The target was adenosylcobinamide kinase from Eubacteriales, or possibly one domain of it: MKLIIGGSFQGKSAYAAEHCSPSPIIVDGSVCTQEEILRCDILNHLHLYIRRLLEQSVSEKEIAEQIYNLCKNNPSMYIVCNELGNGVVPMEVFDRRYRETVGRICCNIAKQAEEVIRIVCGIPIVLKK

The starting design was a 63-residue minibinder: SRQAEFKRIADEILALLRSKPKSEWRQIFLDYGFPPGIAQEVVEAPQPPNRAQLIQMAKEYLG

The predicted pose of the binder on its target:
Amino acid sequence: MKLIIGGSFQGKSAYAAEHCSPSPIIVDGSVCTQEEILRCDILNHLHLYIRRLLEQSVSEKEIAEQIYNLCKNNPSMYIVCNELGNGVVPMEVFDRRYRETVGRICCNIAKQAEEVIRIVCGIPIVLKK
Amino acid sequence: SRQAEFKRIADEILALLRSKPKSEWRQIFLDYGFPPGIAQEVVEAPQPPNRAQLIQMAKEYLG
């Protein structure tokens, strides 16, 4: 699978769509069902999906296991995720936990990924090939 | 033209973001037809999208 990361509004989803199959099934992590995730070619907004699970009191361990299994069972998937770790540390406890959880999960995904690409202002930077 | 329309939408959204509190920004983007994930990302981002980013977002999601 391929991991696409970067800041907000950097063109990550456009990159994934451009490099995926011609008619990809694209799923929005902010609103998707678990069934939809299992059948998608591109998972947008993984960080928002993780946020939803944290808000539902799912443990970080359970979230990490769910995402690990998703990557293992979907070797051709593109996963798009925001980098939340840059800049000012959030004051709220939940926002710090959210930021840290996304960071740890993305590190674990990157270890499994065939490619890791960072998008900066629409420019792809290959971090892992 | 389609490109001119995306620029007009971007300029309209920028004016709204300047005049409305951040609590209304999600609904502004939803009302224009942006996906829920984009509307949520706008609220979460440390900085709102700039004009060039909004034009590209309009092209990608509203074009």
């Amino acid at each position: 699978m391929k991991l696409i990361i970067g800041g907000s509004f950097q063109g990550k989803s456009a990159y994934a769509a451009e490099h995926c199959s011609p008619s990809p099934i694209i799923v929005d992590g902010s609103v998707c069902t678990q069934e939809e995730i299992l059948r998608c070619d591109i998972l947008n907004h993984l960080h928002l999906y993780i946020r939803r699970l944290l808000e539902q009191s799912v443990s970080e361990k359970e979230i990490a296991e769910q995402i690990y299994n998703l990557c293992k069972n979907n070797p051709s998937m593109y996963i798009v995720c925001n980098e939340l770790g840059n800049g000012v540390v959030p004051m709220e406890v939940f926002d710090r936990r959210y930021r840290e959880t996304v960071g740890r999960i993305c590190c674990n995904i990157a270890k499994q990924a065939e490619e890791v690409i960072r998008i900066v202002c629409g420019i792809p930077i290959v971090l892992k090939k | 033209s389609r490109q001119a329309e995306f620029k007009r939408i971007a300029d309209e959204i920028l004016a709204l973001l300047r005049s409305k509190p951040k609590s209304e920004w999600r609904q502004i983007f939803l009302d224009y037809g942006f996906p829920p994930g984009i509307a949520q990302e706008v609220v979460e981002a440390p900085q709102p999208p700039n004009r060039a980013q909004l034009i590209q977002m309009a092209k990608e999601y509203l074009g």

The site on the target combined loops (S8, F9, Q10, S30, V31, H45), strands (D28, N44, N82) and helices (S13, A14, H47, L48, R51, Y98). The binder approached it with helix 3, helix 4 and the loop between them, gathering several side chains around target F9. All structures and binding effects described here were computed, and none was tested experimentally.

The first step, G37E, was predicted to diminish binding sharply. In binder helix 3, the backbone of G37 had hydrogen-bonded to target D28 and S30, whereas the variant could not be placed reliably on the target. Glutamate probably crowded this close approach and brought a negative charge near D28. The starting design remained the best design so far.

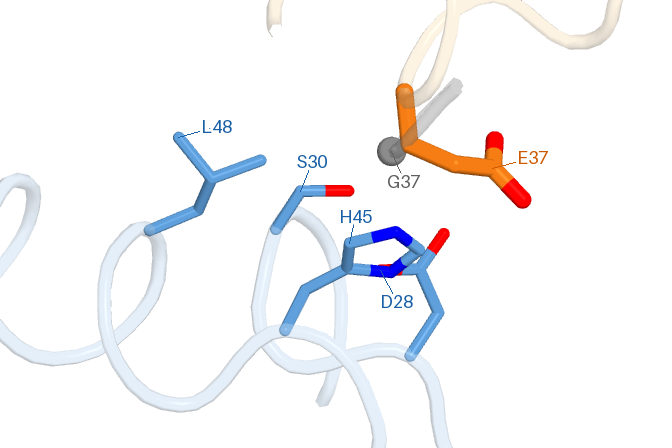
G37E with target D28, S30, H45 and L48, showing the old side chain in gray, the new one in orange and target residues in blue. These views use one predicted model apiece and draw its polar contacts as dashes; a bond that most other predictions lack is treated as absent in the text.

The swap A45P also ranked far lower and was dropped. Binder A45, in the loop after helix 3, had rested against target F9, but with proline no dependable binding position emerged. Proline restricts the backbone and lacks an amide hydrogen, so it may have distorted the loop.

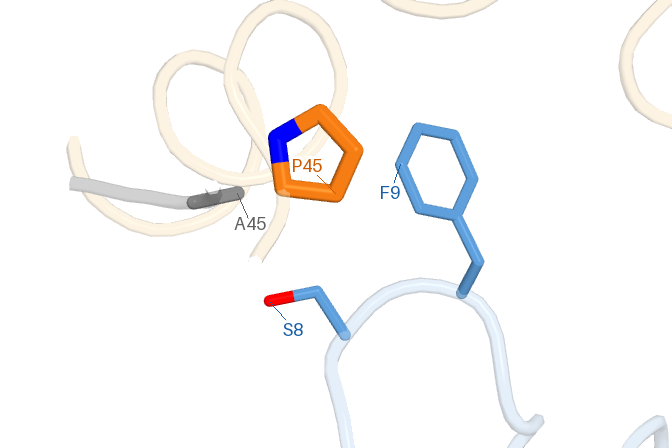
A45P beside target S8 and F9.

Together, P35V, Q40R and P48F were predicted to diminish binding greatly and were not kept. The binder's loop prolines P35 and P48 had only grazed target D28 and F9, respectively, while its Q40 lay against target L48. The variant's placement was uncertain. Arginine may have been repelled by nearby target R51, or the loops may have needed their prolines.

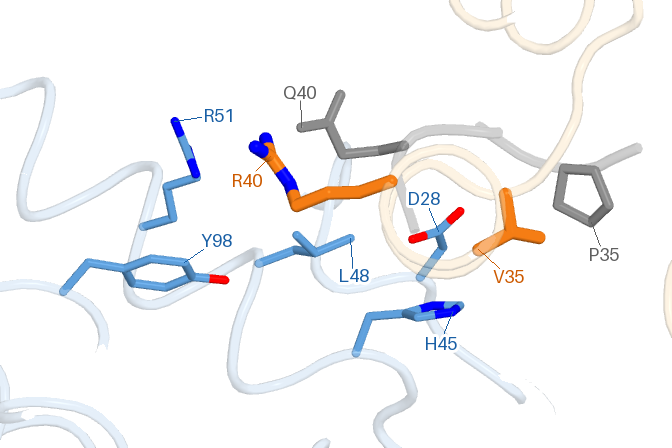
P35V and Q40R laid onto the earlier design's pose, with target D28, H45, L48, R51 and Y98.

The next step combined P35S, P49K and Q53K, ranked far lower and was discarded. Binder P49 and Q53 had both touched target F9, and Q53, in helix 4, also hydrogen-bonded to its backbone. No convincing complex was obtained. Two flexible, charged lysines plausibly made a poorer surround for the aromatic ring, although P35S could have contributed.

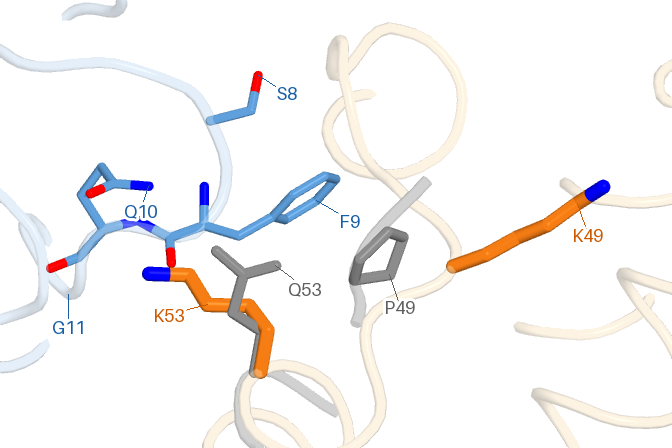
Q53K and P49K laid onto the earlier design's pose, with target S8, F9, Q10 and G11.

With K7E, the ranking was essentially unchanged. Neither lysine nor glutamate at this position in binder helix 1 made lasting contact with the target, which likely explains why reversing the charge mattered so little. The starting design was retained.

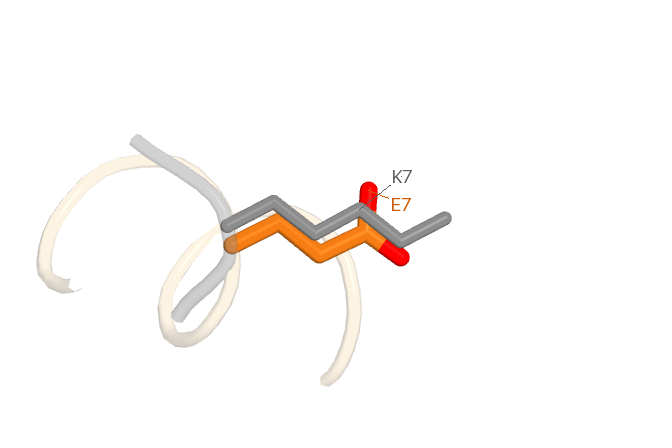
K7E, with no target residue close enough to be drawn.

The swap I38E was predicted to boost binding substantially. In binder helix 3, isoleucine had simply packed against target H45, whereas glutamate formed a hydrogen bond with it. Binder E41 meanwhile moved a hydrogen bond from target H45 to H47, and binder E44 gained packing against target R51. A carboxylate can accept a hydrogen bond from histidine, and it seemed to suit this polar patch better than a hydrocarbon side chain. This variant became the best design so far.

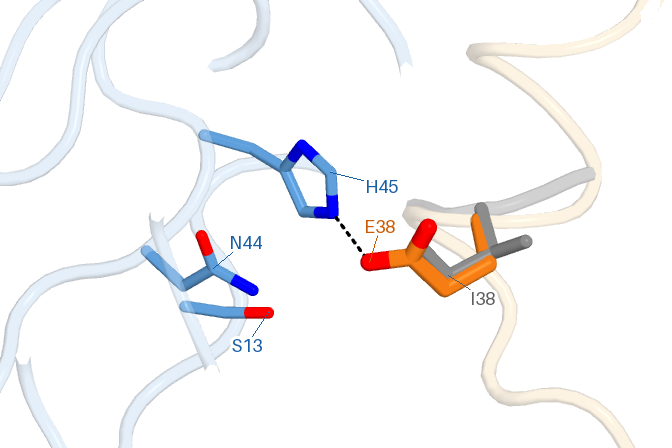
I38E with target S13, N44 and H45.

On that background, V42Y, E44K and M57L ranked far lower and were rejected. Binder V42 and M57 had flanked target F9, while binder E44 made a salt bridge to target R51 and a hydrogen bond to target Y98. The variant had no well-defined position on the target. Lysine would be expected to repel R51, and tyrosine may have crowded F9, but the effects could not be separated.

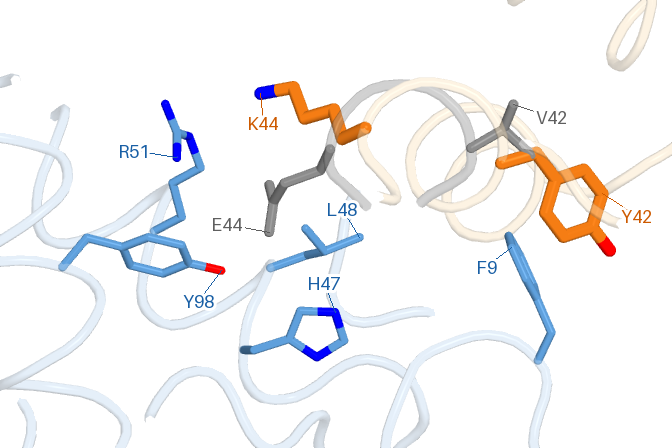
E44K and V42Y with target F9, H47, L48, R51 and Y98.

A large predicted drop in binding accompanied L14I, P36K and E38M, which were set aside. Binder L14, in helix 1, had no persistent target contact, but P36 had sat against target V31 and E38 had hydrogen-bonded to target H45. The modeled arrangement became unreliable, perhaps because methionine lacked the carboxylate and lysine replaced a compact nonpolar contact at the start of helix 3.

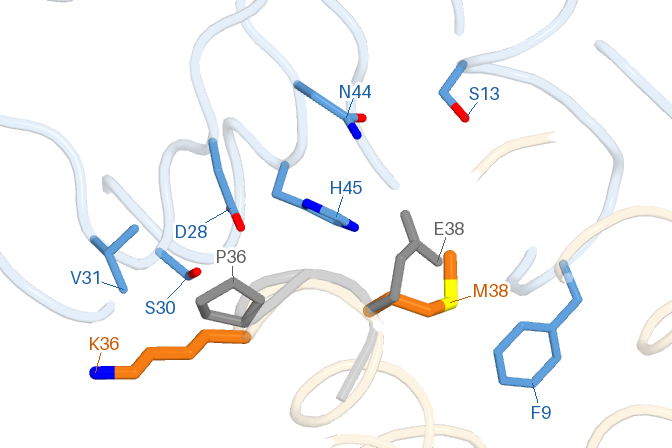
P36K and E38M with target F9, S13, D28, S30, V31, N44 and H45.

The combination E38R, E44D and E60D likewise ranked far lower, leaving the I38E variant in place. No trustworthy complex was modeled. Arginine reversed the charge facing target H45. The aspartates kept their charge but were one carbon shorter, possibly too short to reach target R51 and Y98 from binder position 44, or target S13 and the A14 backbone from position 60 in helix 4.

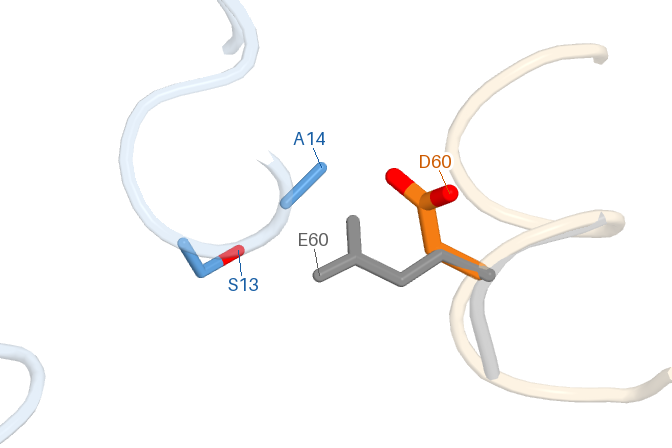
E60D laid onto the earlier design's pose, with target S13 and A14.

The step that introduced P35T, E41D and A52E ranked higher. Binder E41 had hydrogen-bonded to target S8, H47 and N82 and packed against S8 and F9. The shorter D41 gave up the S8 and F9 contacts and bonded to target H45, H47 and N82. Binder T35 only brushed target D28 and H45, and position 52 in helix 4 still had no regular target contact.

Elsewhere, the link between binder E38 and target H45 became a backbone hydrogen bond, binder E60 gained packing against target S13, and binder Y61 gained a hydrogen bond to target N44. A better fit of aspartate among the histidines was a plausible cause, but no swap was tested alone. All three were carried forward in the best design so far.

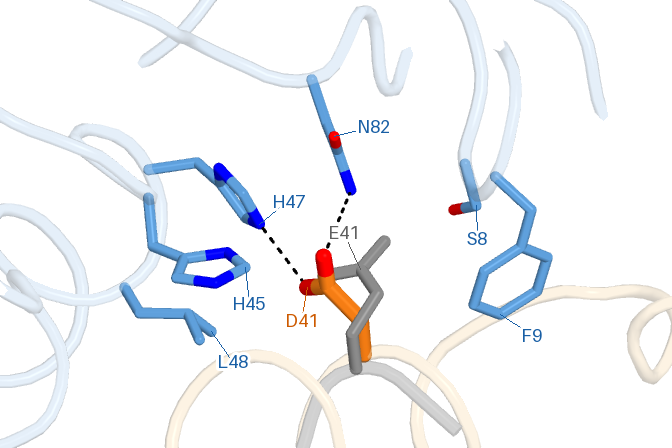
E41D with target S8, F9, H45, H47, L48 and N82.

Applied to this design, G37E was again predicted to diminish binding sharply and was dropped. Where the binder's glycine had made backbone hydrogen bonds with target D28 and S30, glutamate left the whole placement in doubt. The changes nearby had apparently made this spot no more accommodating.

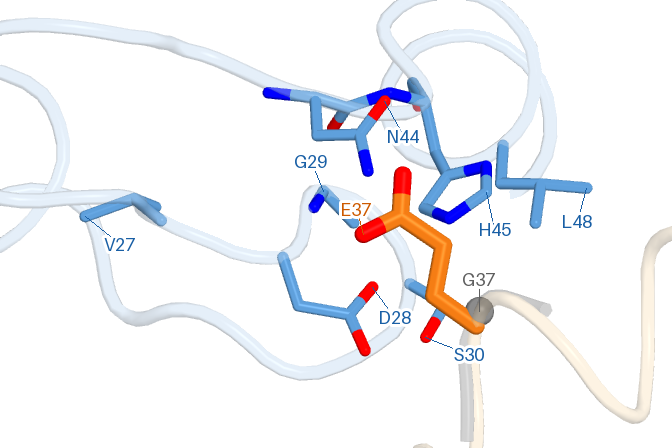
G37E laid onto the earlier design's pose, with target V27, D28, G29, S30, N44, H45 and L48.

The set E38L, Q40E and Q53D ranked lower and was not adopted. Binder L38 scarcely reached target H45, and the backbone hydrogen bond there was lost. Binder E40 kept the contact with target L48 and added packing and a salt bridge with target R51, while binder E44 shifted its packing from R51 to Y98. Binder D53 still touched target F9. The added salt bridge seemingly did not offset the loss at H45 or the possible cost of a charge beside F9.

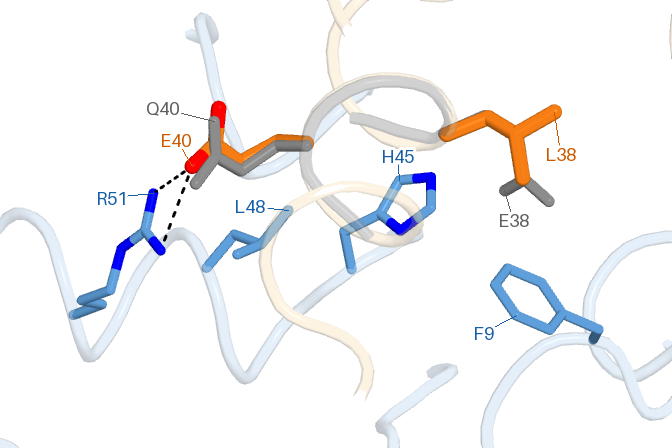
Q40E and E38L with target F9, H45, L48 and R51.

On its own, A45N was predicted to diminish binding. The asparagine in the binder's loop kept the contact with target F9 and added a hydrogen bond to target S8. However, binder E44 lost its bond to target Y98 and binder Y61 its bond to target S13, while binder E60 traded its S13 bond for one to that residue's backbone and packed against target G11. The larger side chain may have nudged the binder out of register, so alanine stayed.

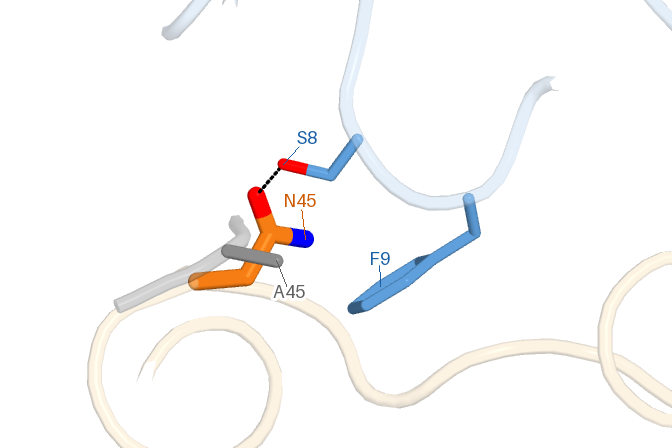
A45N beside target S8 and F9.

When G37E was combined with E38Q and Q53K, the design ranked far lower and was discarded. These swaps altered the binder residues facing target D28 and S30, H45, and F9, respectively, and no credible complex resulted. Because G37E alone had been similarly damaging, little could be inferred about the other two.

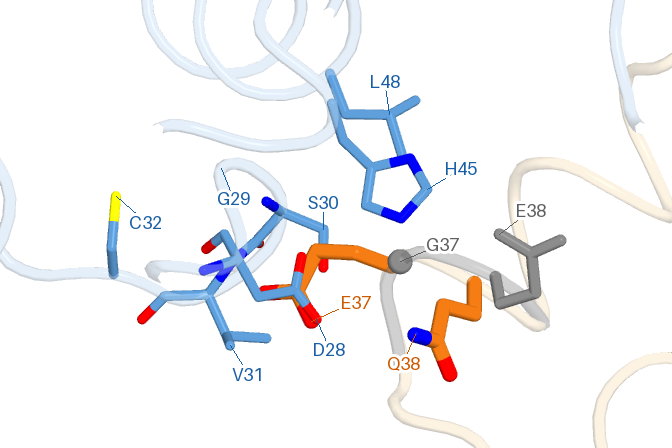
G37E and E38Q laid onto the earlier design's pose, with target D28, G29, S30, V31, C32, H45 and L48.

Predicted binding fell steeply with V42I, Q53W and Y61G, none of which was kept. Binder V42 and Q53 had lain against target F9, and Y61 had hydrogen-bonded to target S13 and N44. The variant could not be positioned with confidence. Larger side chains may have overfilled the space around F9, while glycine removed the tyrosine's bonding group and may have loosened the end of helix 4.

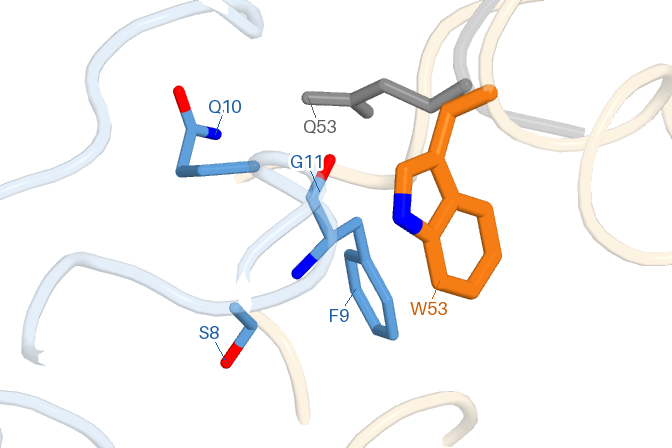
Q53W laid onto the earlier design's pose, with target S8, F9, Q10 and G11.

The single swap D41S ranked far lower, and aspartate was retained. Binder D41 had tied together target H45, H47 and N82, and with serine no reliable binding arrangement was found. A short, neutral hydroxyl probably could not replace the carboxylate, which both aspartate and the original glutamate had supplied.

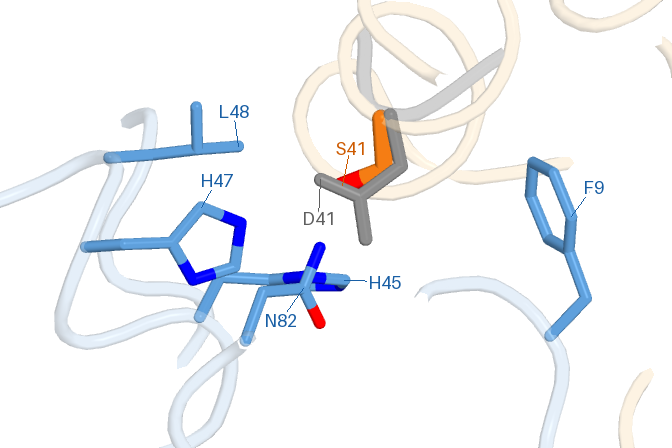
D41S laid onto the earlier design's pose, with target F9, H45, H47, L48 and N82.

The swaps P36T, V42I and E60W were predicted to diminish binding markedly and were rejected. Binder T36 and I42 preserved the contacts with target V31 and F9. Binder W60 spread across target Q10, G11, A14 and G122, but lacked glutamate's hydrogen bonds to S13 and the A14 backbone. Binder Y61 also lost its bonds to target S13 and N44, and binder E44 its bond to target Y98. Broader packing appeared a poor substitute for these polar contacts, although tryptophan could not be singled out as the cause.

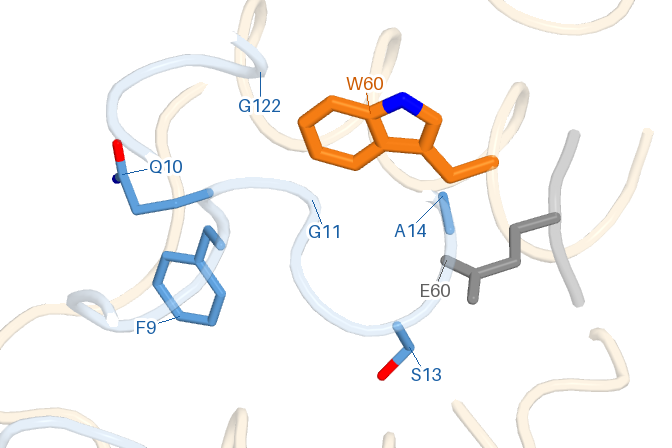
E60W with target F9, Q10, G11, S13, A14 and G122.

The best design overall carried P35T, I38E, E41D and A52E. It ranked far higher than the starting design, and its interface was predicted with confidence.

Its sequence was: SRQAEFKRIADEILALLRSKPKSEWRQIFLDYGFTPGEAQDVVEAPQPPNREQLIQMAKEYLG

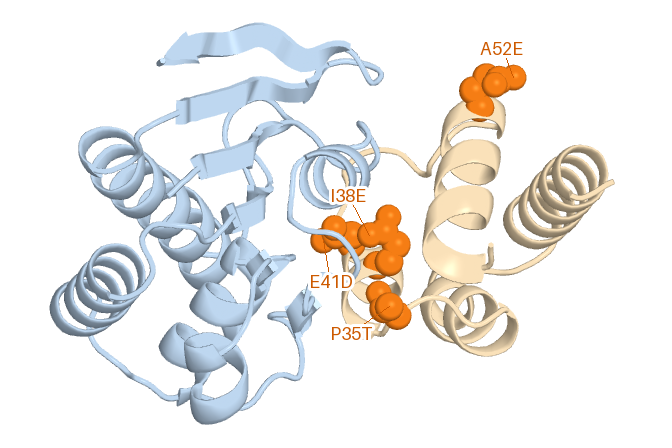
The whole final complex, with the target in pale blue, the binder in pale orange and the side chains that differ from the start as orange spheres.

For this target, the predictions favored a binder with acidic side chains at the polar patches and a close fit around target F9. Single swaps gave the firmest support, pointing to glycine at binder position 37 against target D28 and S30, glutamate at 38 by target H45, a carboxylate at 41 among target H45, H47 and N82, and a small alanine at 45 beside F9. Contacts and combined swaps suggested also keeping binder E44 for target R51 and Y98, binder E60 and Y61 for the region of target S13, and binder P36 and Q40 against target V31 and L48. On the same weaker evidence, binder V42, P49, Q53 and M57 were best left as the largely nonpolar, uncharged surround for F9. The predictions argued against glutamate at binder position 37, serine at 41, and proline or asparagine at 45. More tentatively, they disfavored positive charge near target R51, added bulk or charge around F9, and new contacts gained at the expense of existing hydrogen bonds.